Designing a minibinder against a Rhizobiaceae thioesterase

This site on a thioesterase from Rhizobiaceae poses a mixed chemical problem. A strand offers backbone hydrogen bonds, while greasy, polar and charged side chains lie close together around it. A binder must cover the greasy ones without leaving the others buried and unpaired.

Target sequence: MTERRPTERRQAFAWFTAVSLRWNDIDIFGHVNNARYYEFFDSTVLGFLHQKELGLGRDGGAMVVVENGCRFHREIIFTDRLEMGLRVESIGTSSVRYRLAAFLNGSDEATADGHFIHVFLDAASKRPAPFPASLRAHLESIMTLPASGVAHG

Starting binder, 80 residues: MKLIFEAEFVAEYEDSDDWVEVRVEVYEDDDGEIYWLVKLRYSRNISAELLIKLTKNAYENIYDTVARHGWRFKRSRREF

The binder lays its third strand along that target strand and rests its helix on the neighbouring surface. All structures and changes in binding described here come from computation, not experiment. Each mutant is made from, and compared with, the best design so far.

Q: What does Thr55Gly/Phe73Trp do in the binder's helix?

A: The prediction is essentially unchanged, and the starting design stays. Position 55 has no steady contact either way. Phe73 rests against target Glu75, whereas tryptophan finds no lasting partner, and binder Tyr42 also loses touch with target Val64. Neither contact seems decisive.

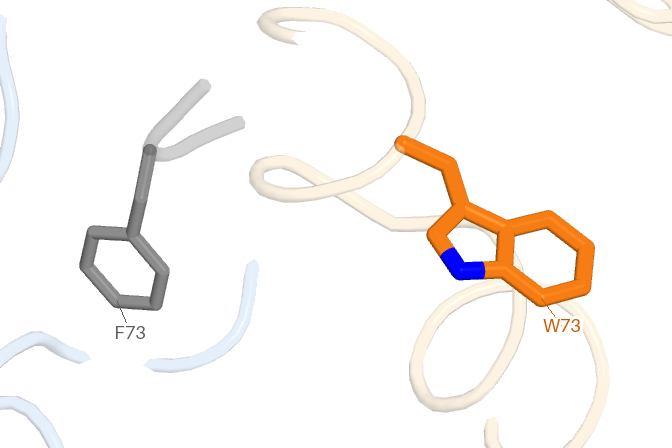
Phe73Trp, with the old side chain gray and the new one orange; target residues, blue in other close-ups, are too distant to appear. Each close-up shows one of several predicted models, with close polar atoms joined by dashes; the description keeps to bonds found in a majority of the models.

Q: How does Leu51Pro, also in the helix, fare?

A: It brings a large predicted loss and is dropped. Leu51 lies against target Val64, and the mutant cannot be placed reliably on the target. Proline lacks a backbone amide hydrogen, so it probably disrupts the helix.

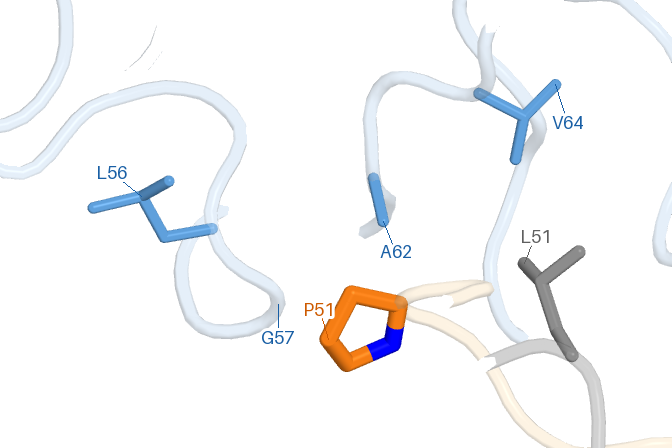
Leu51Pro beside target Leu56, Gly57, Ala62 and Val64.

Q: What about the helix swaps Tyr63Trp/Phe73Met?

A: They rank level with the starting design and are not kept. Tryptophan covers target Asn33 and Ala35 as tyrosine does, suggesting that either ring serves. Methionine gives up the contact with target Glu75, again at no evident cost.

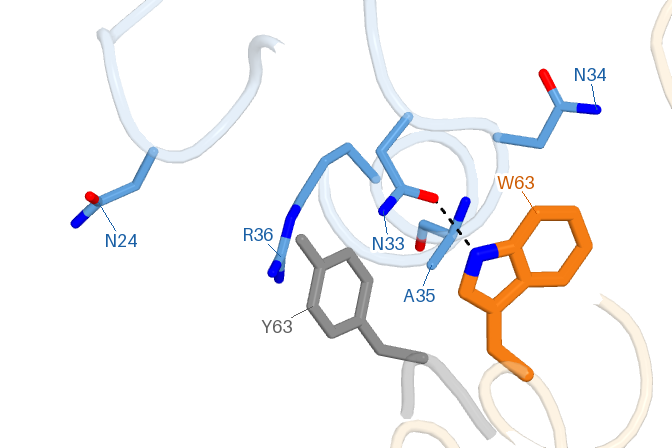
Tyr63Trp with target Asn33, Asn34, Ala35 and Arg36.

Q: What happens with Leu37Asp/Leu40Ile in the pairing strand?

A: The mutant ranks far lower and is discarded. Leu37 leans on target Glu67, while Leu40 touches target Val66 and pairs with its backbone. No dependable bound arrangement emerges afterwards. Aspartate may repel that glutamate, but the effects of the two swaps cannot be separated.

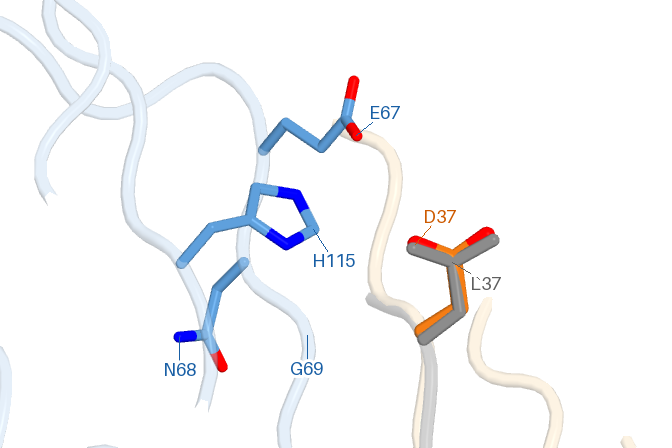
Leu37Asp near target Glu67, Asn68, Gly69 and His115.

Q: Does Gly70Glu in the helix change anything?

A: It is expected to enhance affinity and is carried forward. Neither residue holds a steady contact with the target, so contacts do not explain the gain. Replacing a flexible glycine may stabilize the helix.

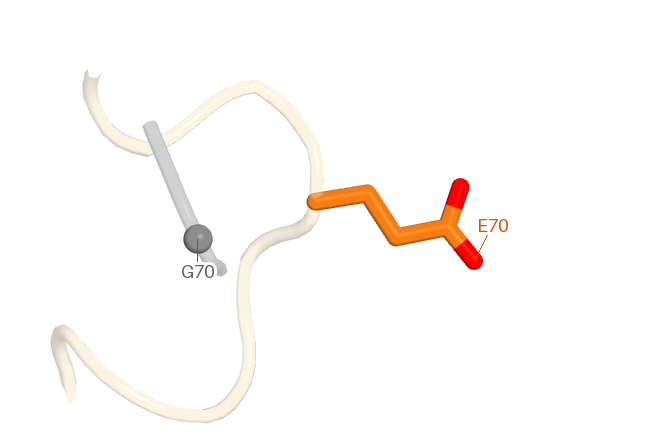
Gly70Glu, with no target residue near enough to show.

Q: What follows from the helix swap Tyr63Lys?

A: It falls far behind in the prediction and is set aside. In the best design so far, Tyr63 spans target Asn33, Ala35 and Arg36; with lysine, the binder's placement becomes uncertain. Losing the broad ring and bringing a positive charge near that arginine could both contribute.

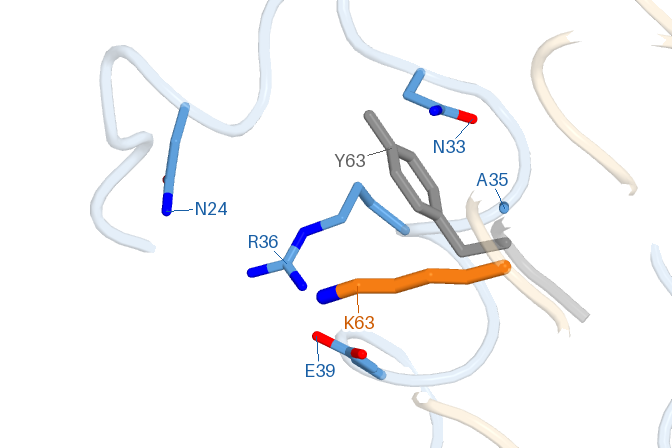
Tyr63Lys facing target Asn33, Ala35, Arg36 and Glu39.

Q: And Tyr59Asn, one helical turn away?

A: The ranking holds steady, so Tyr59 remains. Its ring lies against target Tyr38 and Asp42, whereas asparagine hydrogen bonds to that aspartate. The binder shifts, and its Lys74 gains a salt bridge with target Asp27. These polar contacts may offset the lost packing.

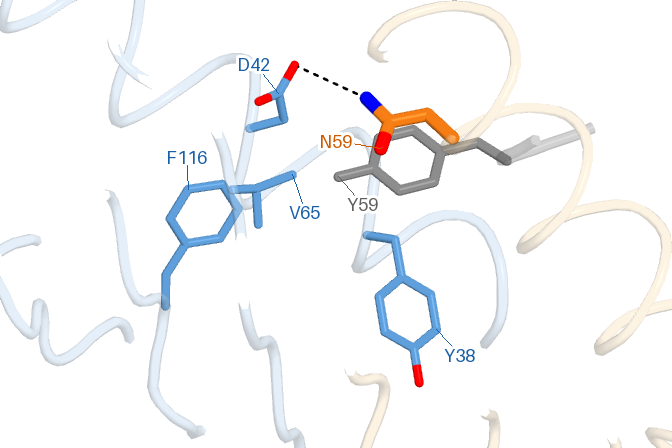
Tyr59Asn among target Tyr38, Asp42, Val65 and Phe116.

Q: What is the effect of Asp31Gln in a binder loop?

A: Predicted binding stays about the same, and the swap is not adopted. A salt bridge with target Arg4 dwindles to a glancing contact. Possibly in compensation, binder Glu70 hydrogen bonds to the backbone of target Asn34, and binder Lys74 pairs with target Asp27.

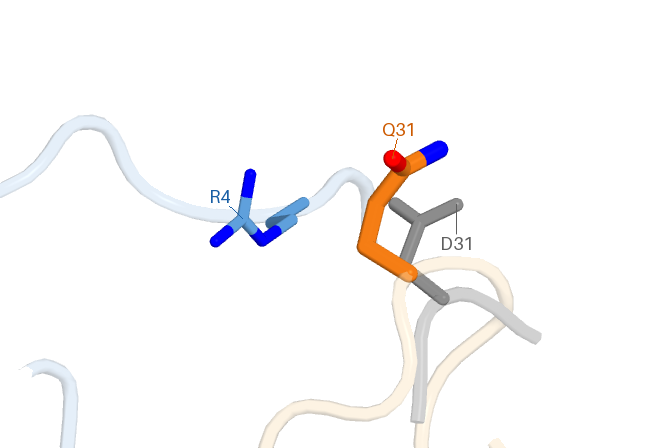
Asp31Gln next to target Arg4.

Q: Where does Trp36Leu/Lys39Glu, in the pairing strand, land?

A: It is expected to reduce affinity sharply and is rejected. Trp36 sits against target Ala35, Tyr38 and Phe72, and Lys39 against target Glu67; the mutant yields no trustworthy complex. The missing ring, repulsion between glutamates, or both could be responsible.

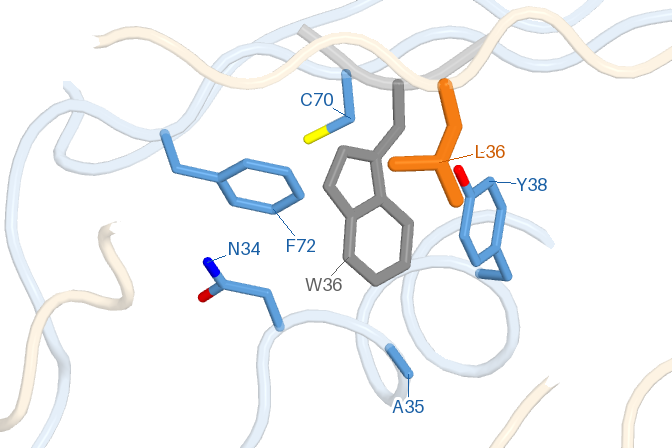
Trp36Leu with target Ala35, Tyr38, Cys70 and Phe72.

Q: How does Lys39Arg/Tyr63Ile, spanning strand and helix, compare?

A: It ranks lower and is left behind. Arg39 adds a salt bridge with target Glu67, but Ile63 retains only target Ala35 among tyrosine's partners. The binder shifts, and its Tyr42 stops packing against target Val65. A need for a ring at position 63 would fit this result and those for tryptophan and lysine, though the swap is not isolated here.

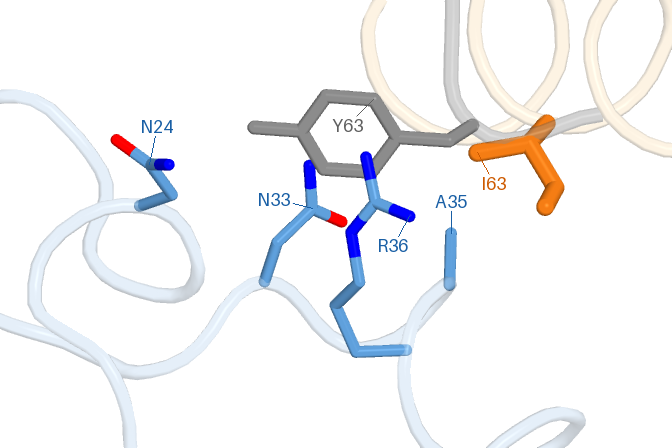
Tyr63Ile near target Asn24, Asn33, Ala35 and Arg36.

Q: What comes of Leu40Tyr/Asn45Asp, in the strand and the following loop?

A: This is a predicted gain, and both swaps are kept. Tyr40 preserves leucine's contacts with target Val65 and Val66, extends to target Glu67 and Asn68, and hydrogen bonds to the latter. Asp45 only grazes target Ser125 and Lys126, much as asparagine grazes that lysine. Elsewhere, binder Trp36 gains a backbone hydrogen bond to target Tyr38, while binder Tyr59 reaches target Glu39 and hydrogen bonds to target Asp42.

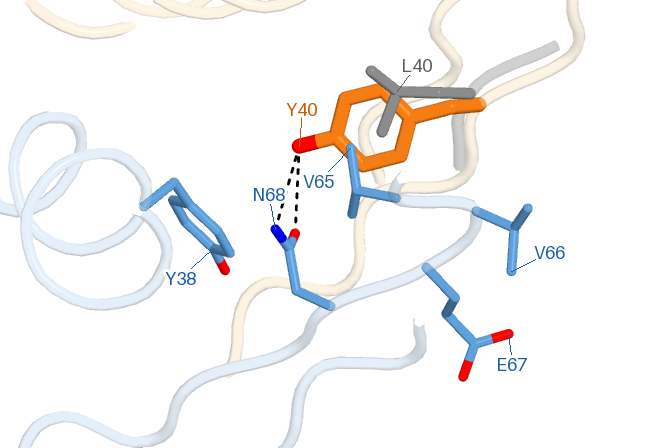
Leu40Tyr alongside target Tyr38 and Val65 through Asn68.

Q: What if Tyr40Leu restores the strand's leucine while Asp45 stays?

A: The reversal comes out behind in the prediction, so Tyr40 stays. Leucine keeps the backbone pairing but no longer reaches target Glu67 or Asn68, and some recently gained contacts of binder Trp36 and Tyr59 vanish. New contacts from binder Ile62 and Arg78 apparently fail to compensate. This isolates a benefit of tyrosine, probably its longer reach and its hydroxyl.

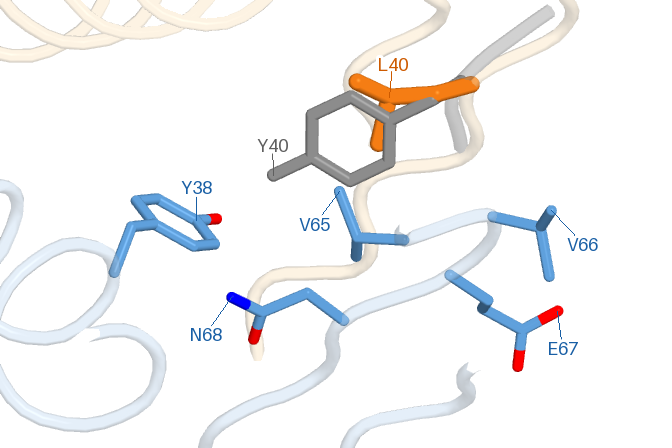
Tyr40Leu alongside target Tyr38 and Val65 through Asn68.

Q: What do the strand and helix swaps Tyr35Gln/Glu70Gln bring?

A: They bring a predicted loss, and neither is retained. Tyr35 lies across target Gly69, Cys70 and Arg71, while glutamine touches only the arginine. Glu70 by now hydrogen bonds to target Asn33, a link Gln70 lacks. A flat ring plausibly suits the open surface over a glycine, but either swap could cause the loss.

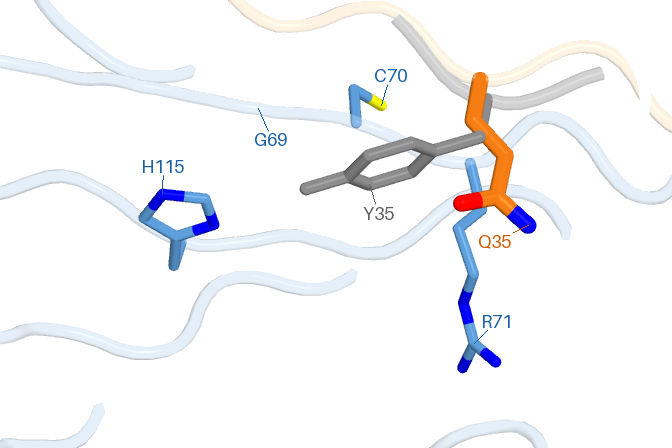
Tyr35Gln over target Gly69, Cys70, Arg71 and His115.

Q: How does the pairing strand respond to Trp36His/Val38Ala?

A: The mutant comes out ahead in the prediction and becomes the best design so far. His36 loses contact with target Ala35 but still meets target Asn34, Tyr38 and Phe72, and its side chain hydrogen bonds to that tyrosine. Ala38 touches the same tyrosine, as valine does, and both positions keep their backbone pairing. Binder Ile62 now reaches target Tyr38, and binder Trp71 meets target Ile28 and Phe29. Smaller side chains may let the helix settle closer, though neither swap can be credited alone.

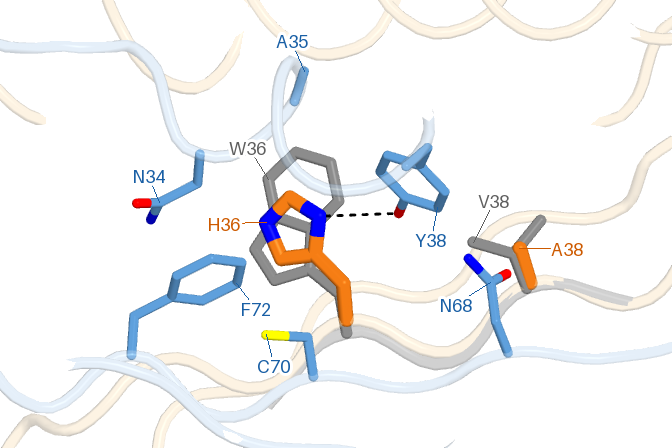
Trp36His/Val38Ala with target Asn34, Tyr38, Asn68, Cys70 and Phe72.

Q: What does the loop swap Asp45Gly do?

A: A steep predicted loss follows, so Asp45 stays. Aspartate rests against target Lys126, and with glycine the complex has no reliable geometry. That contact alone hardly explains so large an effect; glycine may also loosen the loop.

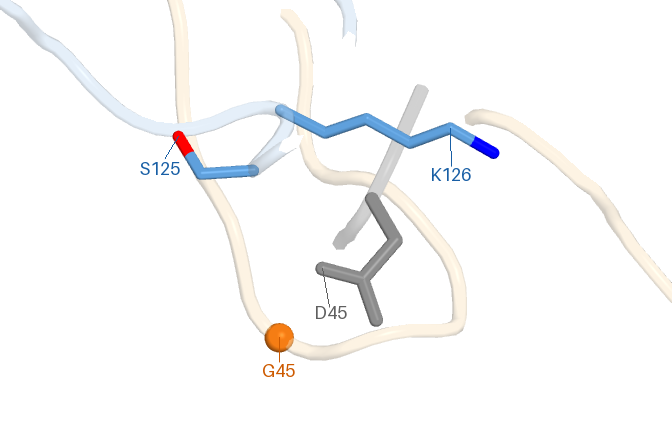
Asp45Gly beside target Ser125 and Lys126.

Q: How about Leu51Val in the helix?

A: It makes no appreciable difference to the ranking, and Leu51 is retained. Both side chains touch target Val64. Tolerance of a smaller greasy residue supports the idea that proline's trouble lies in the backbone.

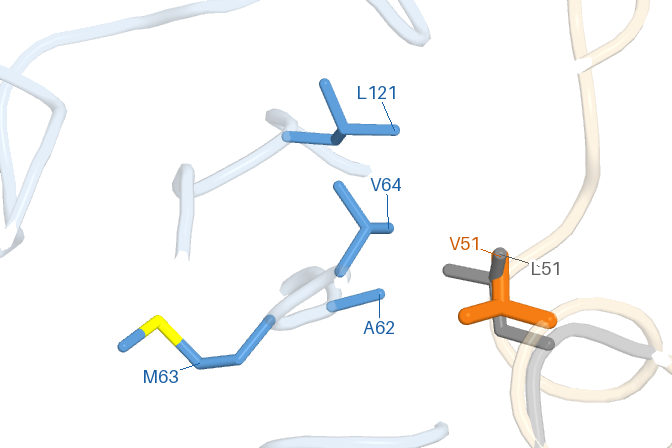
Leu51Val near target Ala62, Met63, Val64 and Leu121.

The best design overall carries Trp36His/Val38Ala/Leu40Tyr/Asn45Asp/Gly70Glu. It ranks far higher than the start, and its interface is predicted with confidence.

Final sequence: MKLIFEAEFVAEYEDSDDWVEVRVEVYEDDDGEIYHLAKYRYSRDISAELLIKLTKNAYENIYDTVARHEWRFKRSRREF

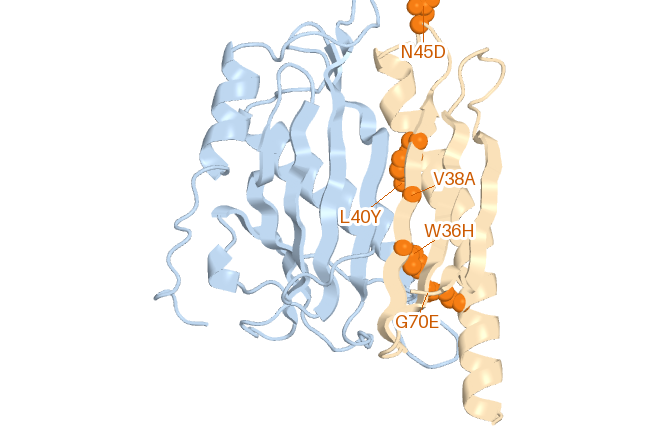
The final complex, with the target pale blue, the binder pale orange and side chains that differ from the start as orange spheres.

The predictions favor a binder strand whose positions 34, 36, 38 and 40 pair with the backbone of target Phe72, Cys70, Asn68 and Val66. On that strand they favor tyrosine at 40, histidine at 36 together with alanine at 38, and probably a ring at 35. In the binder's helix they favor an aromatic residue at 63, an aliphatic one at 51 and glutamate at 70, while positions 59 and 73 appear more forgiving. They argue against proline at binder position 51, glycine at 45 and lysine at 63 and, less certainly because those swaps come in pairs, against acidic residues at 37 and 39 beside target Glu67.